# Antibody substitutions against a helix-turn-helix protein

The target is a helix-turn-helix protein from Bacillota, possibly one domain of a longer chain.

Target sequence: MNKNYIQIIRELREDNDYTQQQIAEKLGTSQTMYARYERGASELPIRHLIALSKLYGVSTDYILGLSKSK

The binder is an antibody Fv, with its heavy chain (HC) and light chain (LC) each numbered sequentially.

Starting design: VH: EVQLVESGGGLVQPGGSLKLSCAASGFTISDHFIHWVRQASGKGLEWVGRIKIKADNSATAYAASMRGRLTISRDDSKNTAFLQMNSLKSDDTAMYYCVIGREFILDQWGQGTLVTVSS VL: DIVMTQSPLSLSVTPGEPASISCRSSQSFNPKRKHQFLEWYLQKPGQSPQPLIYLASFRASGVPDRFSGSGSGTDFTLKIIRVEAEDAGTYYCMQSVQLSYTFGQGTRLEIK

Predicted structure:
Amino acid sequence: MNKNYIQIIRELREDNDYTQQQIAEKLGTSQTMYARYERGASELPIRHLIALSKLYGVSTDYILGLSKSK
Amino acid sequence: EVQLVESGGGLVQPGGSLKLSCAASGFTISDHFIHWVRQASGKGLEWVGRIKIKADNSATAYAASMRGRLTISRDDSKNTAFLQMNSLKSDDTAMYYCVIGREFILDQWGQGTLVTVSS
Amino acid sequence: DIVMTQSPLSLSVTPGEPASISCRSSQSFNPKRKHQFLEWYLQKPGQSPQPLIYLASFRASGVPDRFSGSGSGTDFTLKIIRVEAEDAGTYYCMQSVQLSYTFGQGTRLEIK
């Protein structure tokens, strides 16, 4: 199944037991801005895509929904 | 070239006040949290607090030992952050660093400014 | 507050030999998380601290690959495969799991 990255980053966050505020703190952004990423109101910057790939230990292709392999 | 330069340190009497500045060059601070970390002479590092970006109303957090005596602020138009210290005690004597937080790490540290609280 | 305890507090190492520094937390880090918010910093004599390791195991930019970090839960380790003269200084671990962030007390590394 090809999930969009919005669904994938939300699921990764919930699976790791993080709140949106905790992730925003680590990315150096606002909770409000991070919430916009997770509902698709703002596009996720490449810098944050790379950071989330490192945080969750998955490939960027997995987060983008381009690969089922993590 | 990315730099953080702290200033405003010096000698102050117990009970006094001091305002430290942290001027950034080579980048803009508007998208970054600013942290303050201190180090007493010959001692370890102690996280003091941080201020969030404007989108989070520049929300602050402080170490419990410092609450009520410190105010961290920022002026993004001057590319500068501040640490206001009040009711200073002798054990506040330390080198004070401002620090840019990147993802998962306190990345860019300034050179520090020395605060001495002595009667 | 989470207390971070380092050991040893001081060590002296011959150039080219390995070094290992331990950091223990008073609270276990959340086991559901893939990576742990544990960082390492080096303060060389007369300098400001500089980042070494983040997420317990990732090297910060420009950090030589002789430095490695590992650990989870309560026990974390920084290793230097072959110590060099420029590695002298004080090493600090820090937890960034929750506010207030807290550092270990530091480990002074001296080069013989």
């Amino acid at each position: 199944m090809n999930k969009n990255y919005i669904q994938i980053i939300r699921e990764l966050r919930e699976d790791n037991d993080y709140t949106q505020q905790q992730i925003a703190e680590k990315l150096g952004t606002s909770q409000t801005m991070y919430a916009r990423y997770e509902r698709g109101a703002s596009e996720l910057p490449i810098r944050h895509l790379i950071a989330l790939s490192k945080l969750y230990g998955v490939s960027t292709d997995y987060i983008l929904g381009l690969s089922k392999s993590k | 070239e990315v730099q953080l330069v702290e200033s405003g340190g010096g000698l102050v009497q117990p009970g006094g006040s001091l305002k430290l500045s942290c001027a950034a060059s080579g980048f803009t601070i508007s998208d970054h949290f600013i942290h303050w970390v201190r180090q007493a002479s010959g001692k370890g590092l102690e996280w003091v607090g941080r201020i969030k970006i404007k989108a989070d109303n520049s929300a602050t957090a402080y170490a419990a030992s410092m609450r009520g005596r410190l105010t961290i602020s920022r002026d993004d138009s001057k590319n500068t952050a501040f640490l206001q210290m009040n009711s200073l005690k002798s054990d506040d004597t330390a080198m004070y660093y401002c620090v840019i937080g990147r993802e998962f790490i306190l990345d860019q540290w300034g050179q520090g400014t020395l605060v001495t609280v002595s009667s | 507050d989470i207390v971070m305890t380092q050991s040893p507090l001081s060590l002296s190492v011959t150039p080219g030999e390995p070094a290992s520094i331990s950091c223990r937390s008073s609270q276990s880090f959340n086991p559901k998380r893939k990576h742990q918010f544990l960082e390492w910093y080096l303060q060389k004599p007369g300098q400001s601290p500089q980042p070494l390791i983040y997420l317990a195991s990732f090297r910060a930019s420009g950090v030589p690959d002789r430095f490695s970090g590992s650990g989870s839960g309560t026990d974390f380790t920084l290793k230097i495969i072959r110590v060099e003269a420029e590695d002298a200084g004080t090493y600090y671990c820090m937890q960034s799991v929750q506010l207030s962030y807290t550092f270990g007390q530091g480990t002074r590394l001296e080069i013989k």

The site spans target Asp15 to Tyr18, the helix and loop from Gln21 to Thr32, and a helical stretch from Arg47 to Gly57. All structures and outcomes here are computed predictions, not measurements. Each candidate is built on and compared with the working design, the best so far.

## 1. LC F58M

LC Phe58, in CDR-L2, only grazes target Lys54. With methionine, the modelled interface deteriorates. Met58 makes no lasting contact, and LC Tyr54 loses its hydrogen bond to target Lys54. The ring may help hold those two side chains together. Phe58 stays.

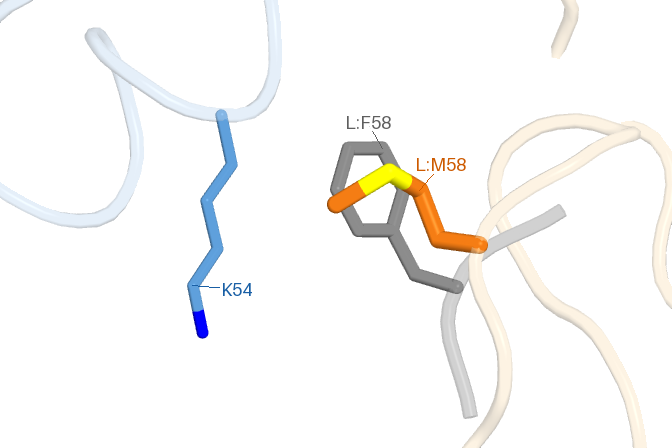
LC F58M beside target Lys54, with the old side chain gray, the new one orange and target residues blue. Throughout, dashed lines are the polar contacts of just the one model drawn; the text counts only contacts that most of the models share.

## 2. HC F33L + LC H35L

HC Phe33 rests on target Glu25 and Gly28. LC His35 hydrogen-bonds to the target's Lys54 backbone and touches its Leu55. The candidate is a far poorer predicted binder, with no reliable pose. Leucine supplies neither a flat ring nor a side-chain hydrogen bond, so either substitution could be responsible. Both are dropped.

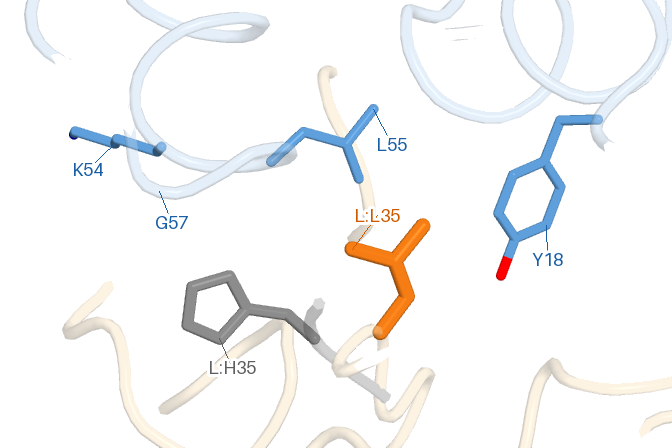
LC H35L near target Lys54, Leu55 and Gly57.

## 3. HC I53T + LC F37W

HC Ile53 lies against target Thr29, while LC Phe37 nestles among target Tyr18, Lys26 and Leu55. By the model, this pair is much less likely to bind, and its placement is uncertain. Tryptophan may crowd the patch and threonine offers less nonpolar surface, but their effects cannot be separated. Neither is kept.

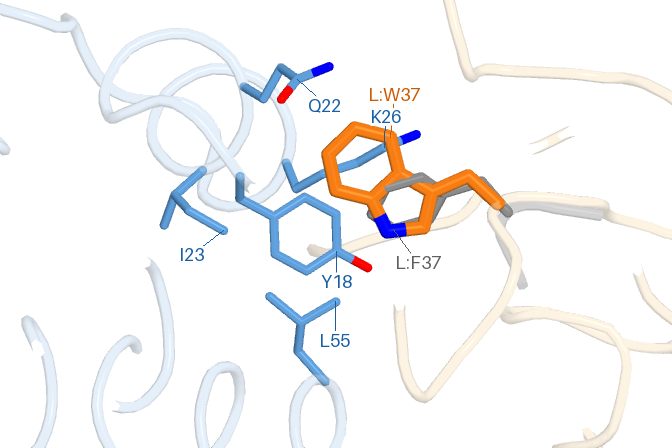
LC F37W among target Tyr18, Lys26 and Leu55.

## 4. HC A55N

HC Ala55, in CDR-H2, just brushes target Ser30. The modelled interface is essentially unchanged. Asparagine makes the same glancing contact, apparently finding no partner for its amide. The working design retains alanine.

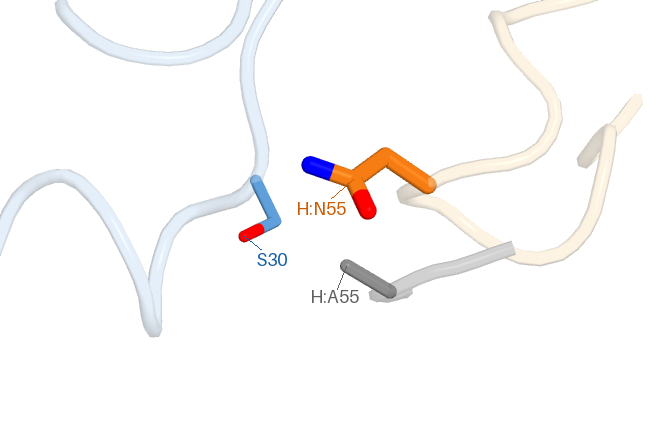
HC A55N next to target Ser30.

## 5. LC F37Y

This substitution adds a hydroxyl to LC Phe37, the ring contacting target Tyr18, Lys26 and Leu55. The modelled interface deteriorates sharply, and no dependable pose emerges. The patch probably lacks room for anything larger than phenylalanine, which would also fit candidate 3; burying a polar group may add to the cost. Phe37 remains.

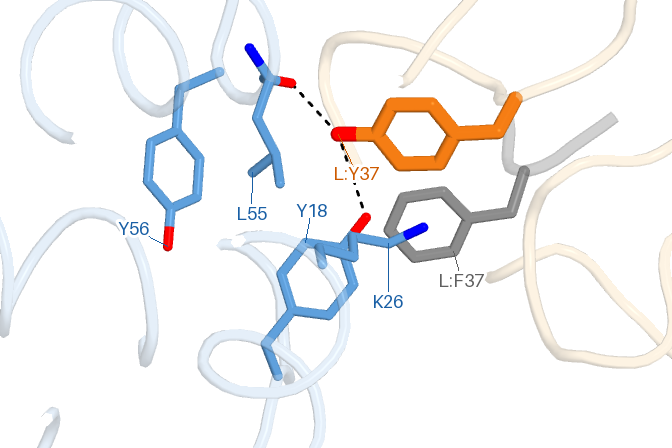
LC F37Y with target Tyr18, Lys26, Leu55 and Tyr56.

## 6. HC E103D + HC F104L

In CDR-H3, Glu103 forms a salt bridge with target Arg47 and touches Leu27 and Ala51. HC Phe104 covers target Lys26, Ala51 and Leu55. The result is a poorer predicted binder.

Asp103 loses the bridge and only skims target Lys26, while Leu104 no longer reaches Ala51. LC His35 and LC Leu55 also lose contact with target Leu55. The smaller side chains seem to lack the necessary reach, and the pair is discarded.

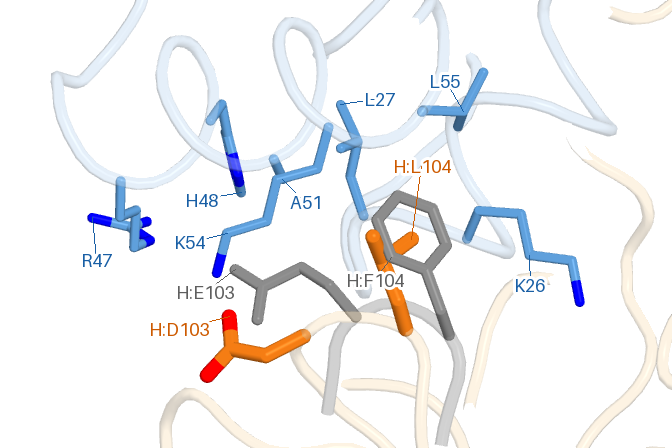
HC E103D + HC F104L facing target Lys26, Arg47, Ala51 and Leu55.

## 7. HC F104E + LC Y54N

HC Phe104 sits on target Lys26, Ala51 and Leu55, and the framework residue LC Tyr54 hydrogen-bonds to target Lys54. Binding becomes much less likely by the model, which finds no convincing pose. A carboxylate probably suits this largely nonpolar patch badly, and asparagine may be too short to replace tyrosine. Both aromatic residues stay.

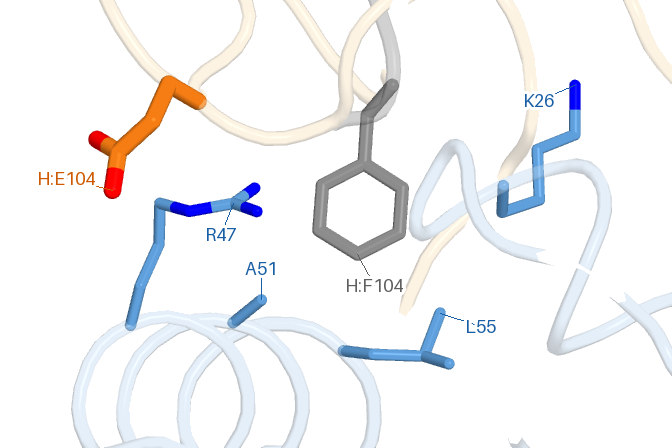
HC F104E near target Lys26, Ala51 and Leu55, with the variant laid onto the earlier design's pose.

## 8. HC G101Q + LC R33H

HC Gly101 has no steady target contact. LC Arg33 hydrogen-bonds to the backbone of target Asn16 and Asp17 and leans on Asn16 and Tyr18. The modelled interface improves.

Gln101 reaches the target's Glu25 backbone with a hydrogen bond. His33 keeps the packing and the Asn16 bond, trading the Asp17 bond for one to Tyr18. Elsewhere, the HC Lys52 salt bridge to target Glu25, the LC Lys34 backbone bond to target Asn16 and the LC His35 contact with target Leu55 disappear. The new bonds plausibly outweigh these losses, though neither substitution can take sole credit. Both enter the working design.

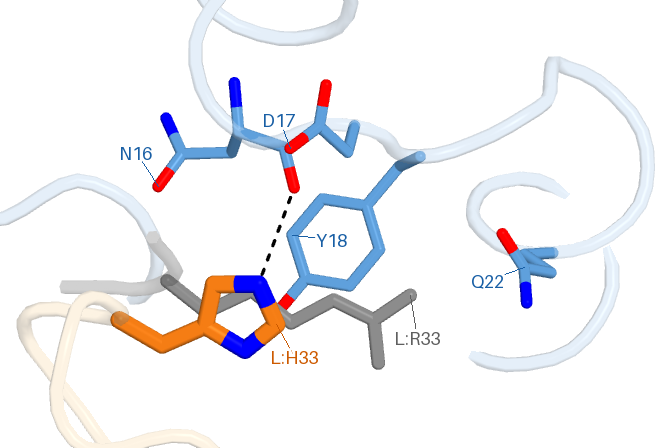
LC R33H beside target Asn16, Asp17 and Tyr18.

## 9. HC I34V + HC I53L

HC Ile34 makes no regular contact with the target, while HC Ile53 now touches target Thr29 and Ser30. This candidate is a better predicted binder. Val34 stays off the interface, Leu53 touches the same two residues, and HC Glu103 gains packing against target Arg47. These small differences do not clearly explain the gain. Both substitutions carry forward.

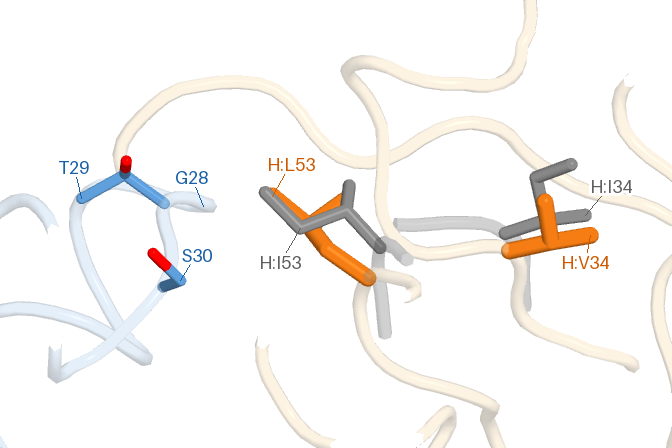
HC I34V + HC I53L, shown with target Gly28, Thr29 and Ser30.

## 10. HC F33R + HC K52R

HC Phe33 lies across target Glu25, Gly28 and Thr29, and HC Lys52 touches Glu25. The modelled interface deteriorates badly, and the pose shifts.

Arg33 hydrogen-bonds to the target's Glu25 and Lys26 backbone. Arg52 forms a salt bridge with Glu25 and bonds to the Gly28 and Thr29 backbone. HC Asp56 leaves target Ser30 and Gln31 for Thr29 and Arg47, while HC Leu53 loses Thr29. The added polar contacts apparently cannot repay the disturbed fit, so the pair is set aside.

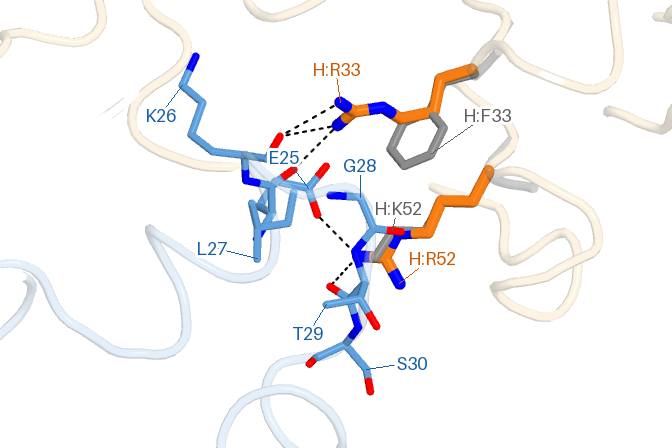
HC F33R + HC K52R along target Glu25 to Ser30, with the old binder laid onto the new pose.

## 11. LC H35N

LC His35, in CDR-L1, hydrogen-bonds to the backbone of target Lys54. With asparagine, the design is more likely to bind, by the model. The same bond persists, so the contacts alone leave the gain unexplained; a compact amide may make it with better geometry. Asn35 joins the working design.

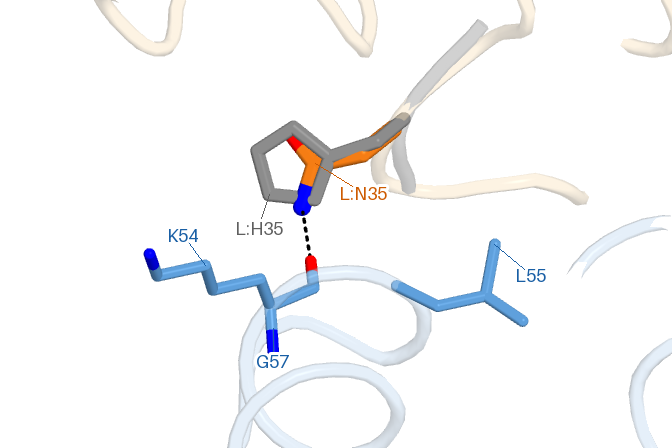
LC H35N near target Lys54, Leu55 and Gly57.

## 12. LC K34P

LC Lys34 rests against target Tyr56. Proline gives a poorer predicted binder, although it touches the same residue. The cause may lie within CDR-L1, where proline would restrict the backbone between His33 and Asn35, both hydrogen-bonded to the target. Lysine is retained.

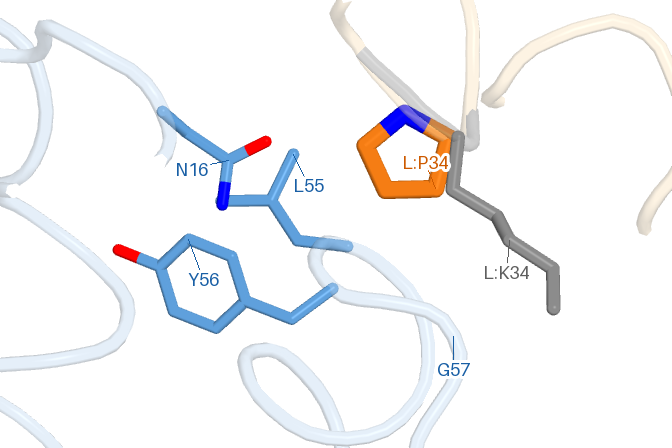
LC K34P beside target Asn16 and Tyr56.

## 13. HC L53S + HC E103H

HC Leu53 contacts target Thr29, and HC Glu103 pairs with target Arg47 while touching Ala51. The candidate is far less likely to bind, by the model. Ser53 has no stable contact. His103 lies against target Leu27, Arg47 and Ala51 and hydrogen-bonds to His48, but the salt bridge is gone. Losing the charge pair, the leucine packing or both probably explains the drop. Neither substitution is adopted.

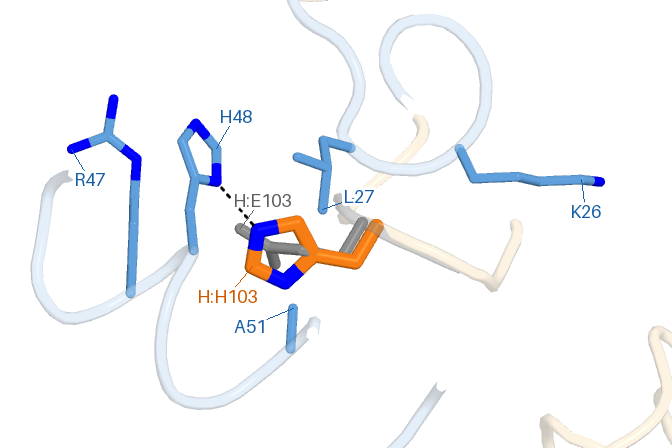
HC E103H among target Leu27, Arg47, His48 and Ala51.

## 14. LC N35K + LC L99R

LC Asn35 bonds to the target's Lys54 backbone, and LC Leu99 is only marginally in contact with target Glu25. The modelled interface comes out about level. Lys35 exchanges the hydrogen bond for packing on target Leu55, and Arg99 finds no steady partner. That packing may offset the lost bond. The working design stands.

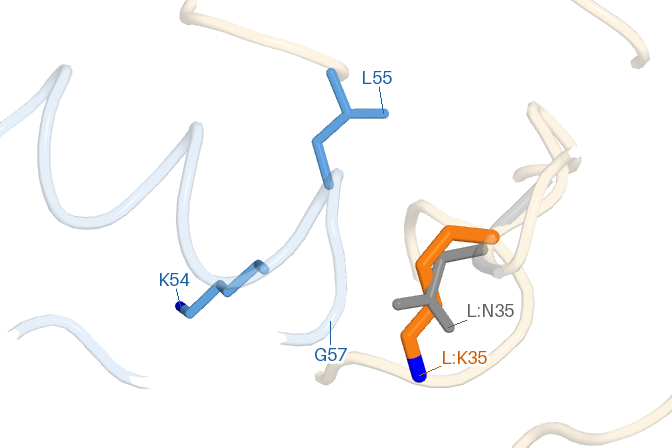
LC N35K near target Lys54, Leu55 and Gly57.

## 15. HC L53E + HC D56S

HC Leu53 sits on target Thr29, while HC Asp56 touches target Ser30 and hydrogen-bonds to the Gln31 backbone. The pair makes a much poorer predicted binder. Glu53 still meets Thr29, and Ser56 bonds to the Ser30 backbone instead. An unpaired charge at 53 or the lost Gln31 bond could be the cost. Both are dropped.

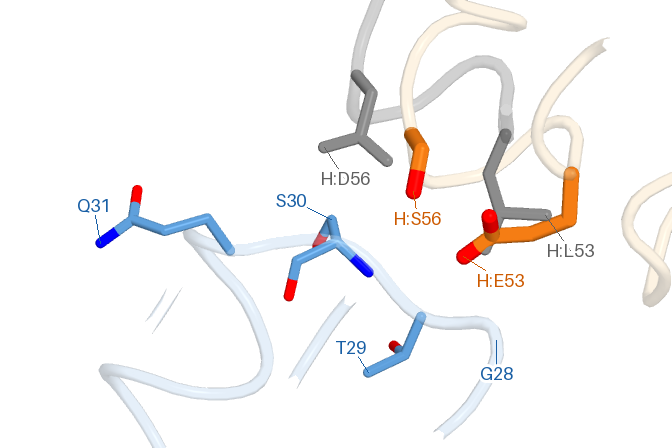
HC L53E + HC D56S beside target Thr29, Ser30 and Gln31.

## The best design

Candidate 11 is best overall, carrying HC I34V + HC I53L + HC G101Q + LC R33H + LC H35N. It is a far better predicted binder than the starting design, with a confidently modelled interface.

Final design: VH: EVQLVESGGGLVQPGGSLKLSCAASGFTISDHFVHWVRQASGKGLEWVGRIKLKADNSATAYAASMRGRLTISRDDSKNTAFLQMNSLKSDDTAMYYCVIQREFILDQWGQGTLVTVSS VL: DIVMTQSPLSLSVTPGEPASISCRSSQSFNPKHKNQFLEWYLQKPGQSPQPLIYLASFRASGVPDRFSGSGSGTDFTLKIIRVEAEDAGTYYCMQSVQLSYTFGQGTRLEIK

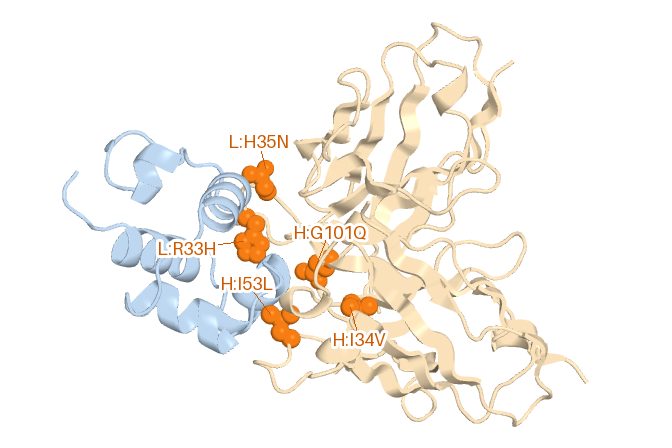
The final complex, with the target pale blue, the binder pale orange and side chains that differ from the start as orange spheres.

## What the predictions favor

The predictions favor phenylalanines at LC 37 and HC 104, covering target Leu55 and Lys26 from two sides, and at HC 33 over Gly28. The evidence is clearest at LC 37, where one added hydroxyl is enough to lose the pose. At the edge, LC Phe58 and LC Tyr54 together engage target Lys54.

Around this core, the model prefers well-placed polar groups: HC Glu103 reaching target Arg47, HC Gln101 on the Glu25 and Lys26 backbone, LC His33 at Asn16 and Tyr18, and LC Asn35 on the Lys54 backbone. HC Arg50 and LC Tyr101 hold target Glu25, and LC Ser96 holds Lys26, though none of the three is varied. The target's Thr29 to Gln31 stretch appears to suit a nonpolar side chain at HC 53 and aspartate at HC 56.

The predictions argue against a larger ring at LC 37, methionine at LC 58 and proline at LC 34. On evidence from paired substitutions only, they also disfavor shortening or neutralizing HC Glu103, putting polar residues at HC 53, and replacing the HC phenylalanines with leucine or charged residues, even when new hydrogen bonds appear.